The binder covered a patch of a Rieske domain-containing protein made up of a short helix near the N-terminus and the strands and loops around it. The helix offered a leucine and an isoleucine for nonpolar packing, and was bordered by acidic side chains, an arginine and exposed backbone.

Target sequence: MFIALERLINLDEGYRRSFQVAGRSLLLLVVEGQPVLLENRCPHQGASLHDASLQGRVLRCARHGVEFDLRSGQALNAQCTGLSLLHTAYDGDRIGVDL

The starting binder was a 124-residue nanobody (VHH), numbered here sequentially along the chain: QVQLQESGGGLVQAGGSLKLSCTASGLISSLQLMGWFRQIARKKREFVASIRVKTGRTNYLDSVKGRFIISRDDAKNTLYLQMNSLKPEDTAVYYCAAFRRDYDDYDDGDKTYWGQGTQVTVSS

The two are predicted to dock like this:
């Protein structure tokens, strides 16, 4: 089932927004023109990633400073599981997710 | 207020290439995003690629990354899609789209404009 999140025209560089979808917190980012959709929860200890810092494609959790590569989701400076990356879906001029 | 005219579709063998063009006319100075979409019969229009008019930043559907290149010629107000290494699953009607923010409180808000589409058929 497609769930719309955002209009394509709004996906400017630096876009960041969290969404509550079917009991899940999702984070949508635009980095180097690319939308990235992920669970809004740090794999380390579950902190929200909404306030995470971003340099290039590296997302750094604000709670404990664990860094993740946004392409692979892998943790770069800690031994924990990676980000839960979701595939984006499209319907007309909307981006969203199939759940 | 914005007219889009596509060209360049056709029949091509798998592994081949095509280049689509889309010329924009009308009230085009406020366009912010342009893109290509495709539609297989009885399915929703699928995003293929987009380009931000001001910055040139591009975005691609994962399955076309590395094979398709979106570009824009500002002087000609023409959007292109270079399609390489075509596969039968790329067969679709391809639509040009343009997106404009509407800042007038009396309008419906943001506007999306679509071309009429051009057929791309990739034979095995």
């Amino acid at each position: 089932m497609f769930i719309a999140l955002e209009r394509l025209i709004n996906l400017d560089e630096g876009y960041r927004r969290s969404f509550q979808v079917a009991g899940r917190s999702l984070l949508l980012l635009v980095v180097e023109g690319q939308p990235v959709l992920l669970e809004n929860r740090c794999p380390h200890q579950g902190a929200s990633l909404h306030d995470a810092s971003l340099q290039g494609r590296v997302l750094r959790c604000a709670r404990h400073g664990v860094e993740f590569d946004l392409r692979s989701g892998q943790a770069l400076n800690a031994q924990c599981t990676g980000l839960s990356l979701l595939h984006t879906a499209y319907d007309g001029d909307r981006i969203g997710v199939d759940l | 207020q914005v007219q889009l005219q596509e060209s360049g579709g056709g029949l091509v063998q798998a592994g081949g290439s095509l280049k689509l063009s889309c010329t924009a006319s009308g009230l085009i100075s406020s366009l912010q995003l342009m893109g290509w979409f495709r539609q297989i019969a009885r399915k929703k229009r699928e995003f293929v690629a987009s380009i931000r008019v001001k910055t040139g930043r591009t975005n691609y559907l994962d399955s076309v990354k590395g094979r398709f290149i979106i570009s824009r010629d500002d002087a000609k107000n023409t959007l292109y899609l270079q399609m390489n290494s075509l596969k039968p699953e790329d067969t679709a009607v391809y639509y040009c789209a343009a997106f404009r923010r509407d800042y007038d409180d009396y309008d419906d808000g943001d506007k999306t404009y679509w071309g009429q589409g051009t057929q791309v058929t990739v034979s095995s």

Each round made one or more substitutions in the incumbent, the best design up to that point. All structures and outcomes are computational predictions, and none was tested experimentally.

## Round 1: Q32Y

Binder Q32, in CDR1, only grazed target I9. Against the incumbent, the Q32Y variant lost heavily on predicted affinity. It could not be placed reliably on the target. The light original contact does not explain so large a loss, although there may have been too little room for a ring.

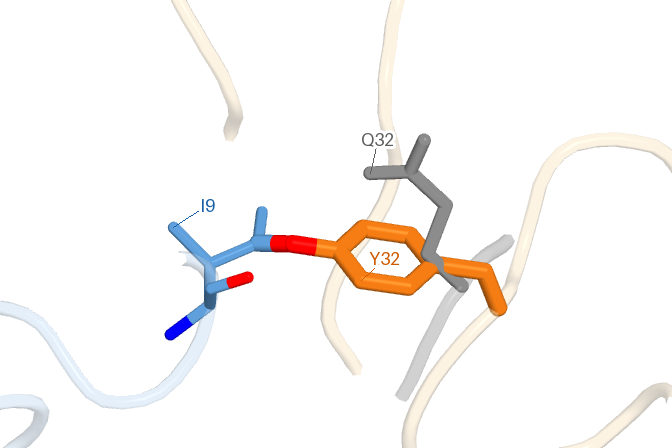
Q32Y beside target I9, with the old side chain in gray, the new one in orange and the target in blue. The close-ups each come from a single predicted structure, whose polar contacts are dashed; the description keeps to bonds found in a majority of the models.

## Round 2: F99Y

Binder F99, in CDR3, rested against target I9 and D93. F99Y was predicted to be strongly unfavorable for binding. No dependable model of the complex emerged. Tyrosine adds only a hydroxyl, which may have been crowded or buried without a partner beside I9.

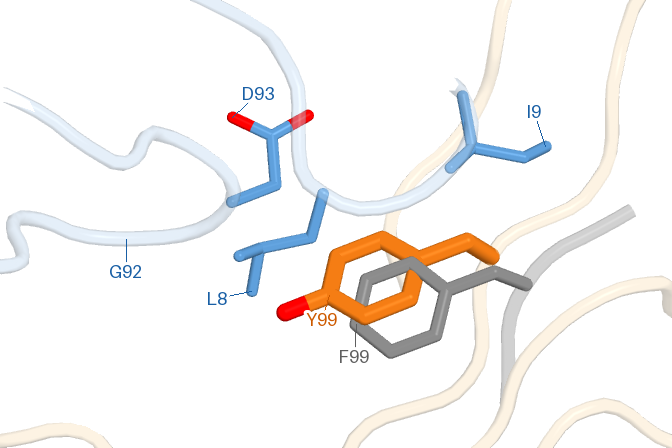
F99Y with target L8, I9, G92 and D93.

## Round 3: R52K

Binder R52, in CDR2, hydrogen-bonded to the backbone of target L8, I9 and L11, and lay against D12 in a salt bridge. Changing it to lysine loosened the binder's predicted hold. The variant's binding geometry was uncertain. Lysine keeps the charge, so the loss suggests a need for arginine's branched guanidinium group, which can engage several backbone carbonyls at once.

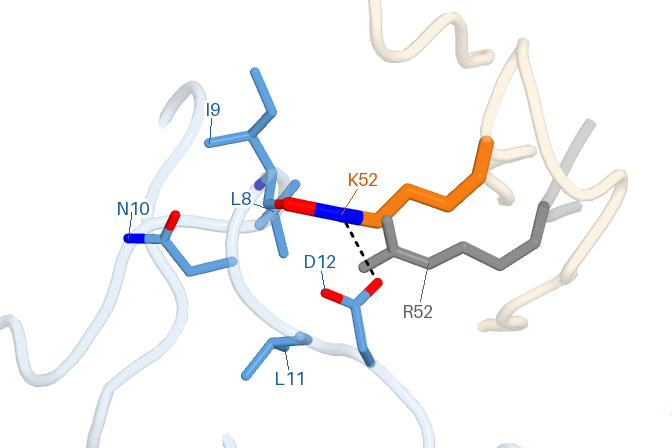
R52K with target L8, I9, N10, L11 and D12.

## Round 4: R57S

Binder R57, in CDR2, formed a salt bridge with target E13 and leaned on E32 and G33. When modeled, R57S appeared to leave binding essentially unaffected, and the starting design remained the incumbent.

Serine kept only a faint contact with target G33. Elsewhere, binder F47 gained packing with target L8, and binder R52 lost its packing with target D12. The arginine's contacts at position 57 apparently brought little net benefit.

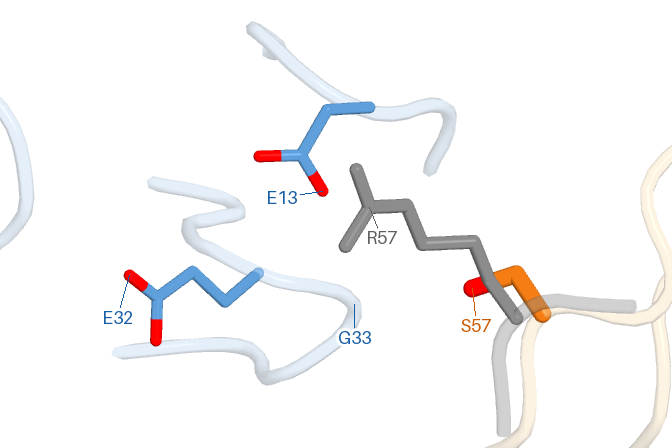
R57S with target E13, E32 and G33.

## Round 5: F99I+D107P

Both substitutions lay in CDR3, where binder F99 touched target I9 and D93, and binder D107 made no lasting contact. The F99I+D107P mutant looked like an improvement in predicted binding and became the incumbent.

I99 packed against target I9 alone, and P107 made no steady contact either. Binder F37 now touched target G92, binder R45 formed a backbone-to-backbone hydrogen bond with that glycine, and binder L61 met target Y90. Binder R52 lost its packing with target D12. A smaller side chain at 99 may have let the framework settle closer, or proline may have stiffened the loop, but neither substitution was tested alone.

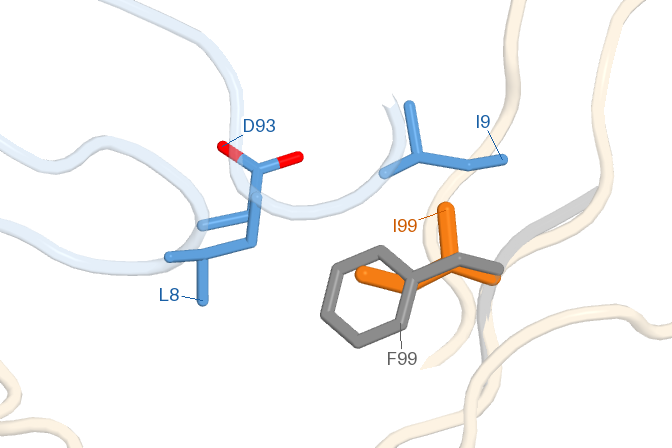
F99I with target L8, I9 and D93.

## Round 6: R57Q

In the new incumbent, binder R57 lay against target E13, E32 and G33 and retained its salt bridge with E13. With R57Q in place, the binder appeared to match the incumbent in predicted affinity, and the change was not kept. Glutamine hydrogen-bonded to E13 and touched G33, again suggesting that the positive charge was dispensable.

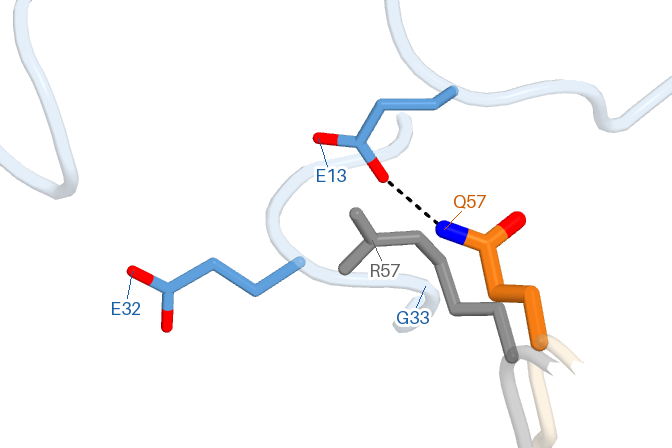
R57Q with target E13, E32 and G33.

## Round 7: L33I

Binder L33, in CDR1, made a nonpolar contact with target L8. Against the incumbent, the L33I variant lost by a wide margin on computed affinity. Its position on the target was unresolved. Isoleucine matches leucine in size but branches closer to the backbone, so shape probably mattered here in addition to hydrophobicity.

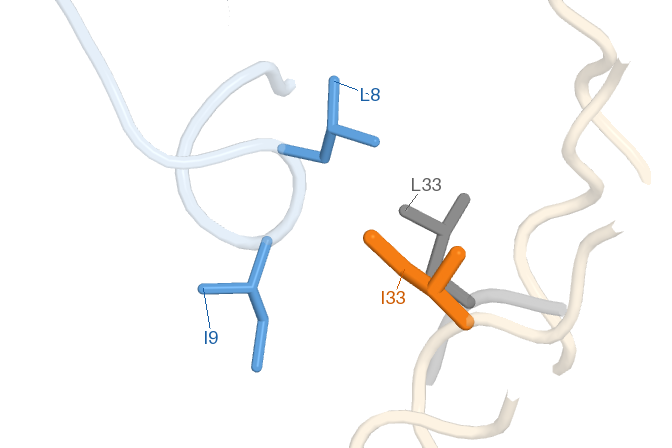
L33I with target L8 and I9.

## Round 8: R101K

Binder R101, in CDR3, packed against target I9 and hydrogen-bonded to its backbone and to target N10. R101K was computed to be unfavorable for binding.

Lysine preserved the I9 packing and the N10 bond but not the backbone bond. Binder L33 gained contact with target I9, while binder R57 lost its packing with target G33. The shorter side chain, with its single amine, was probably less able to span the polar groups of the helix.

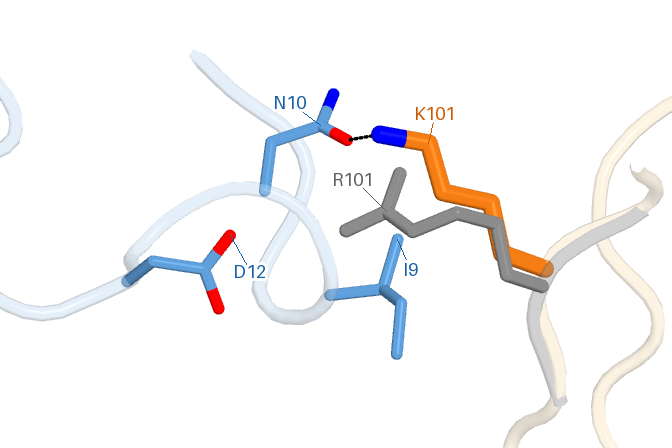
R101K with target I9, N10 and D12.

## Round 9: R57Y

Tyrosine replaced binder R57, which paired with target E13 and also touched E32 and G33. The predicted effect was a looser hold on the target.

The ring covered the same residues without the salt bridge. Binder N59 gained a hydrogen bond to target Y90, but packing was lost between binder D110 and target R7 and between binder W114 and target G92. Since neutral residues had been tolerated here, the rigid, bulky ring was a likelier cause than the missing charge.

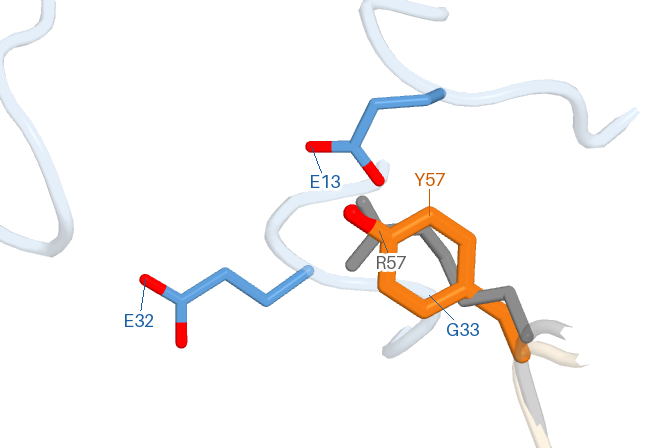
R57Y with target E13, E32 and G33.

## Round 10: D110E

Binder D110, in CDR3, sat against target R7 and formed a salt bridge with it. In the model, D110E appeared to impair binding severely. No reliable bound arrangement was found. Because the charge was unchanged, the extra methylene may have pushed the carboxylate beyond the position that suited R7.

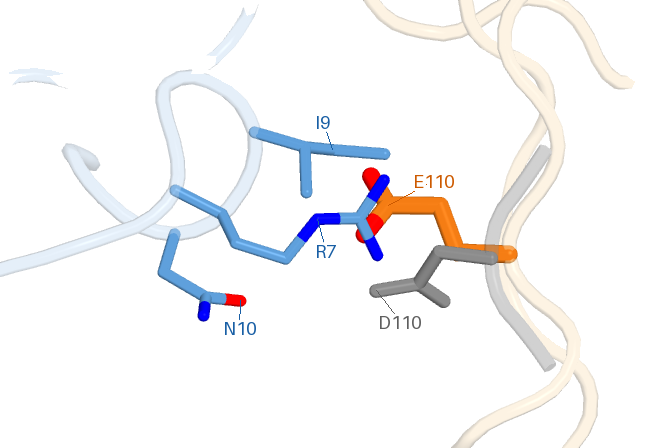
D110E, laid onto the earlier design's pose, with target R7, I9 and N10.

## Round 11: R52F

Binder R52 still bonded to the backbone of target L8, I9 and L11, while touching I9 and pairing with D12. The R52F mutant looked like a large step backward in predicted binding.

Phenylalanine packed against target I9, L11 and D12 but could not supply the hydrogen bonds. Binder R57 took up a salt bridge with target D12, and binder R45 lost its backbone bond to target G92. Nonpolar contact seemed a poor exchange for satisfying the target's backbone carbonyls.

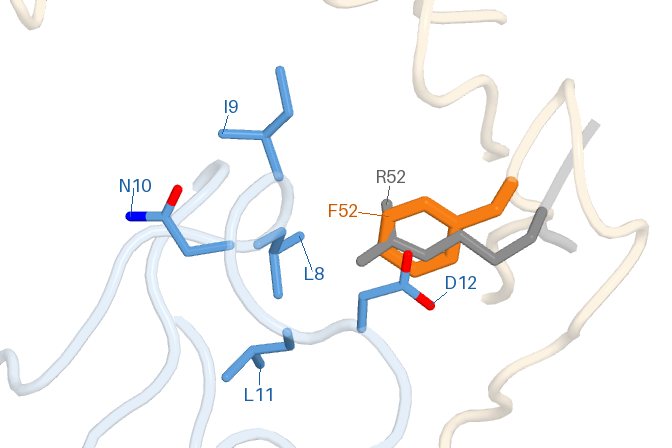
R52F with target L8, I9, N10, L11 and D12.

## Round 12: R52Y

Tyrosine was next substituted for binder R52, the partner of target D12 and the nearby backbone. With R52Y in place, the binder was predicted to fall far short of the incumbent. The complex could not be modeled with confidence. A hydroxyl on a rigid ring presumably could not reproduce the reach and hydrogen bonding of arginine.

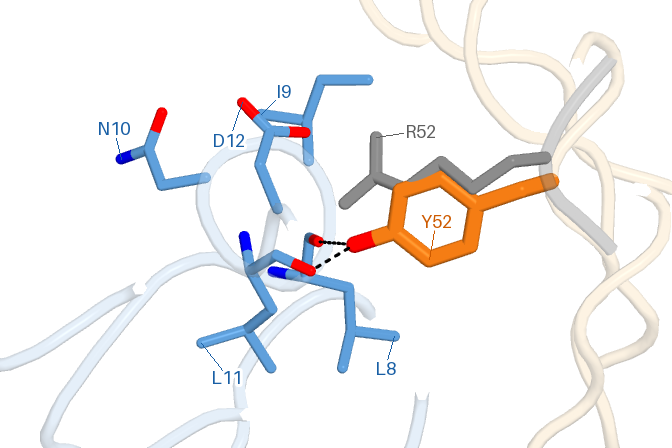
R52Y with target L8, I9, N10, L11 and D12.

## Round 13: L33T+R101K

Binder L33 touched target L8, while binder R101 engaged target I9 and N10. Against the incumbent, the L33T+R101K variant lost heavily on predicted affinity. Its contacts could not be assigned reliably. R101K alone had cost less, which suggests that the small, polar, beta-branched threonine added to the damage.

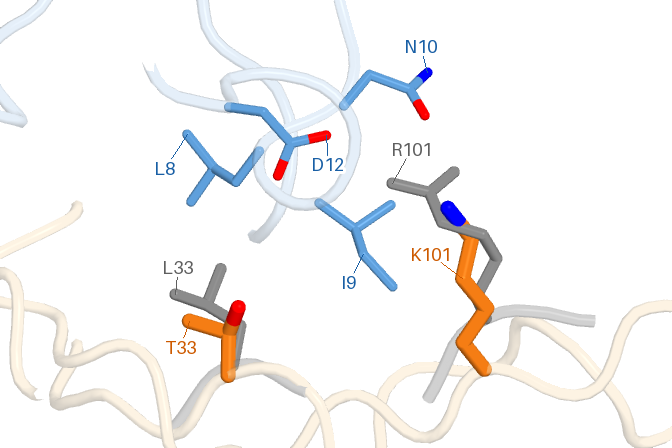
L33T+R101K, laid onto the earlier design's pose, with target L8, I9, N10 and D12.

## Round 14: R57V

Binder R57 lay across target E13, E32 and G33, with a salt bridge to E13. R57V was predicted to be favorable for binding, and it joined F99I+D107P in the incumbent.

Valine only brushed target G33, and binder D110 lost its packing with target R7, so the contacts do not explain the gain. A compact, beta-branched residue may have steadied CDR2 in a way that serine, glutamine and tyrosine did not.

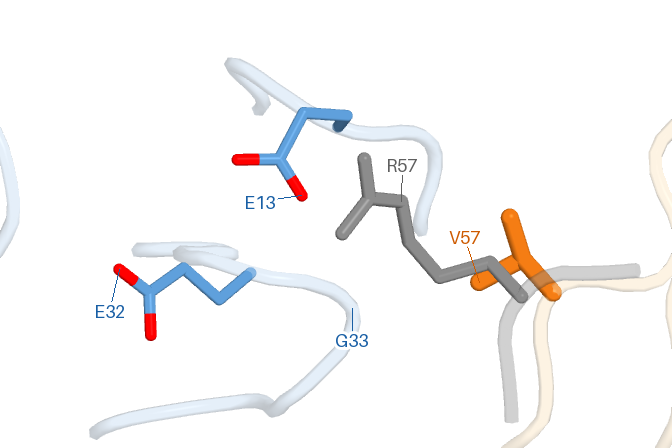
R57V with target E13, E32 and G33.

## Round 15: N59T

Binder N59, in CDR2, made only glancing contact with target G33, Q34, P35 and Y90. Changing it to threonine made the predicted hold much tighter, and N59T was carried forward.

Threonine hydrogen-bonded to the backbone of target G33, and the backbone of binder Y60 gained a bond to target Q34. The short side chain probably let this stretch of the binder sit snugly against the target. That apparently outweighed a new close approach between the like charges of binder D110 and target D93.

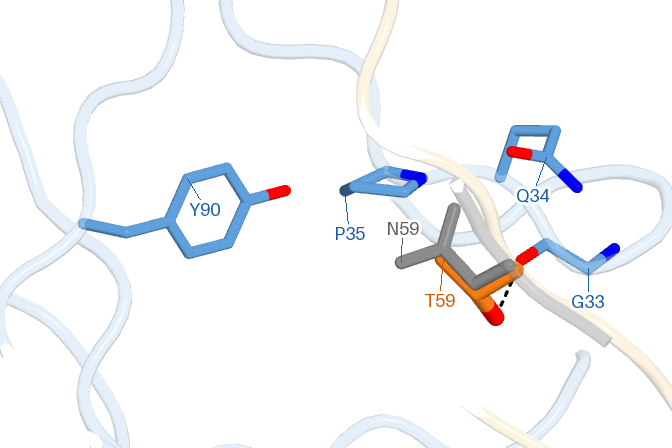
N59T with target G33, Q34, P35 and Y90.

## Round 16: L33V+T59Q

Binder L33 rested on target L8, and binder T59 bonded to the backbone of target G33. When modeled, L33V+T59Q appeared to impair binding greatly.

Valine touched target I9 instead of L8. Glutamine bonded to the backbone of target L11 and G33 and packed against G33. Binder F37 gained contact with target D93, binder R52 lost its packing with target I9, and binder D110 was no longer close to target D93. The substitutions were not separated, but the loss was consistent with the earlier results for beta-branched residues at position 33.

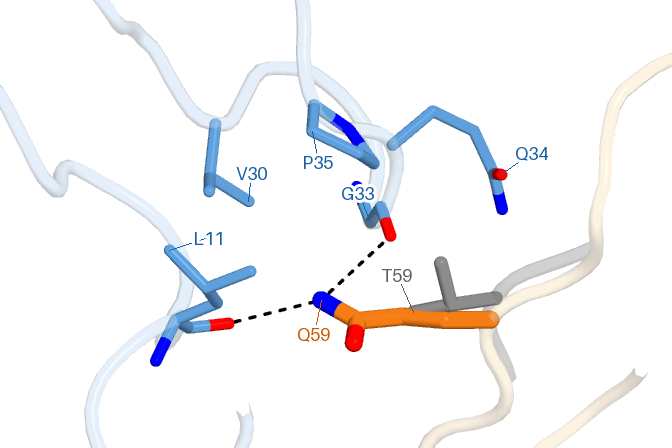
T59Q with target L11, V30, G33, Q34 and P35.

## Round 17: D110N

Binder D110 touched target R7 and I9, formed a salt bridge with R7 and lay near the negative charge of target D93. With D110N in place, the binder appeared to match the incumbent in computed affinity, so aspartate stayed.

Asparagine hydrogen-bonded to target R7 and D93 and kept the I9 contact. Relief of the repulsion may have offset the lost salt bridge. Together with D110E, this suggested that length mattered more than charge.

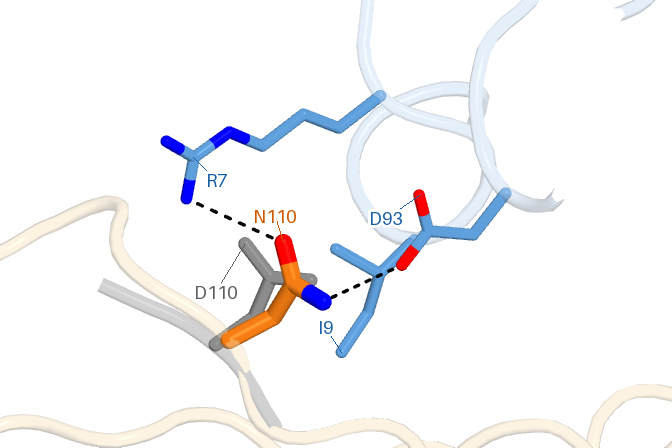
D110N with target R7, I9 and D93.

## The resulting design and the target's preferences

The best design carried R57V+N59T+F99I+D107P. It had a confidently modeled interface and was predicted to bind far better than the starting nanobody.

Final sequence: QVQLQESGGGLVQAGGSLKLSCTASGLISSLQLMGWFRQIARKKREFVASIRVKTGVTTYLDSVKGRFIISRDDAKNTLYLQMNSLKPEDTAVYYCAAIRRDYDDYPDGDKTYWGQGTQVTVSS

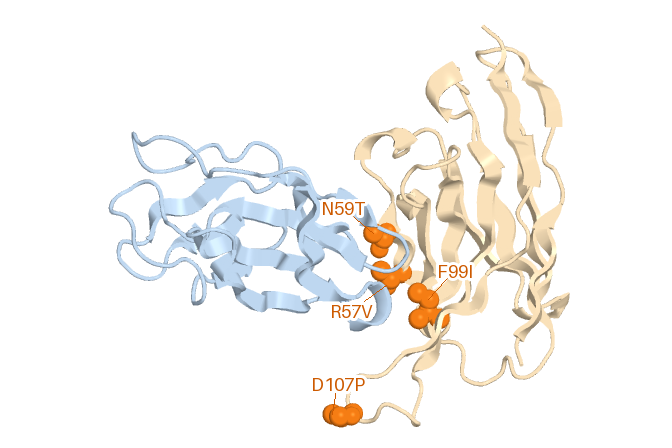
The whole final complex, with the target in pale blue, the binder in pale orange and the side chains that differ from the start as orange spheres.

The predictions favored a closely fitted nonpolar surface over target L8 and I9, supplied by binder L33, F37, F47 and I99. Leucine was preferred at 33, where every variant with a beta-branched residue fared much worse. Isoleucine at 99 was favored in combination with P107. Around this core, the models favored arginine at binder 52, for the target backbone and D12, and at binder 101, for target I9 and N10.

At the edges, the predictions favored short side chains: threonine at binder 59 to bond with the backbone of target G33, valine at 57, and aspartate or asparagine at 110 beside target R7. The binder's framework residues F37, K44, R45, F47, L61 and W114, together with T112 in CDR3, covered target Y90 to D93, although none of them was varied.

The predictions argued against tyrosine at binder 32, 57 or 99, aromatic rings at 52, lysine in place of either key arginine, and glutamate at 110. On this surface, preserving charge or hydrophobicity was often not enough, and side-chain shape and hydrogen-bond geometry appeared to matter more.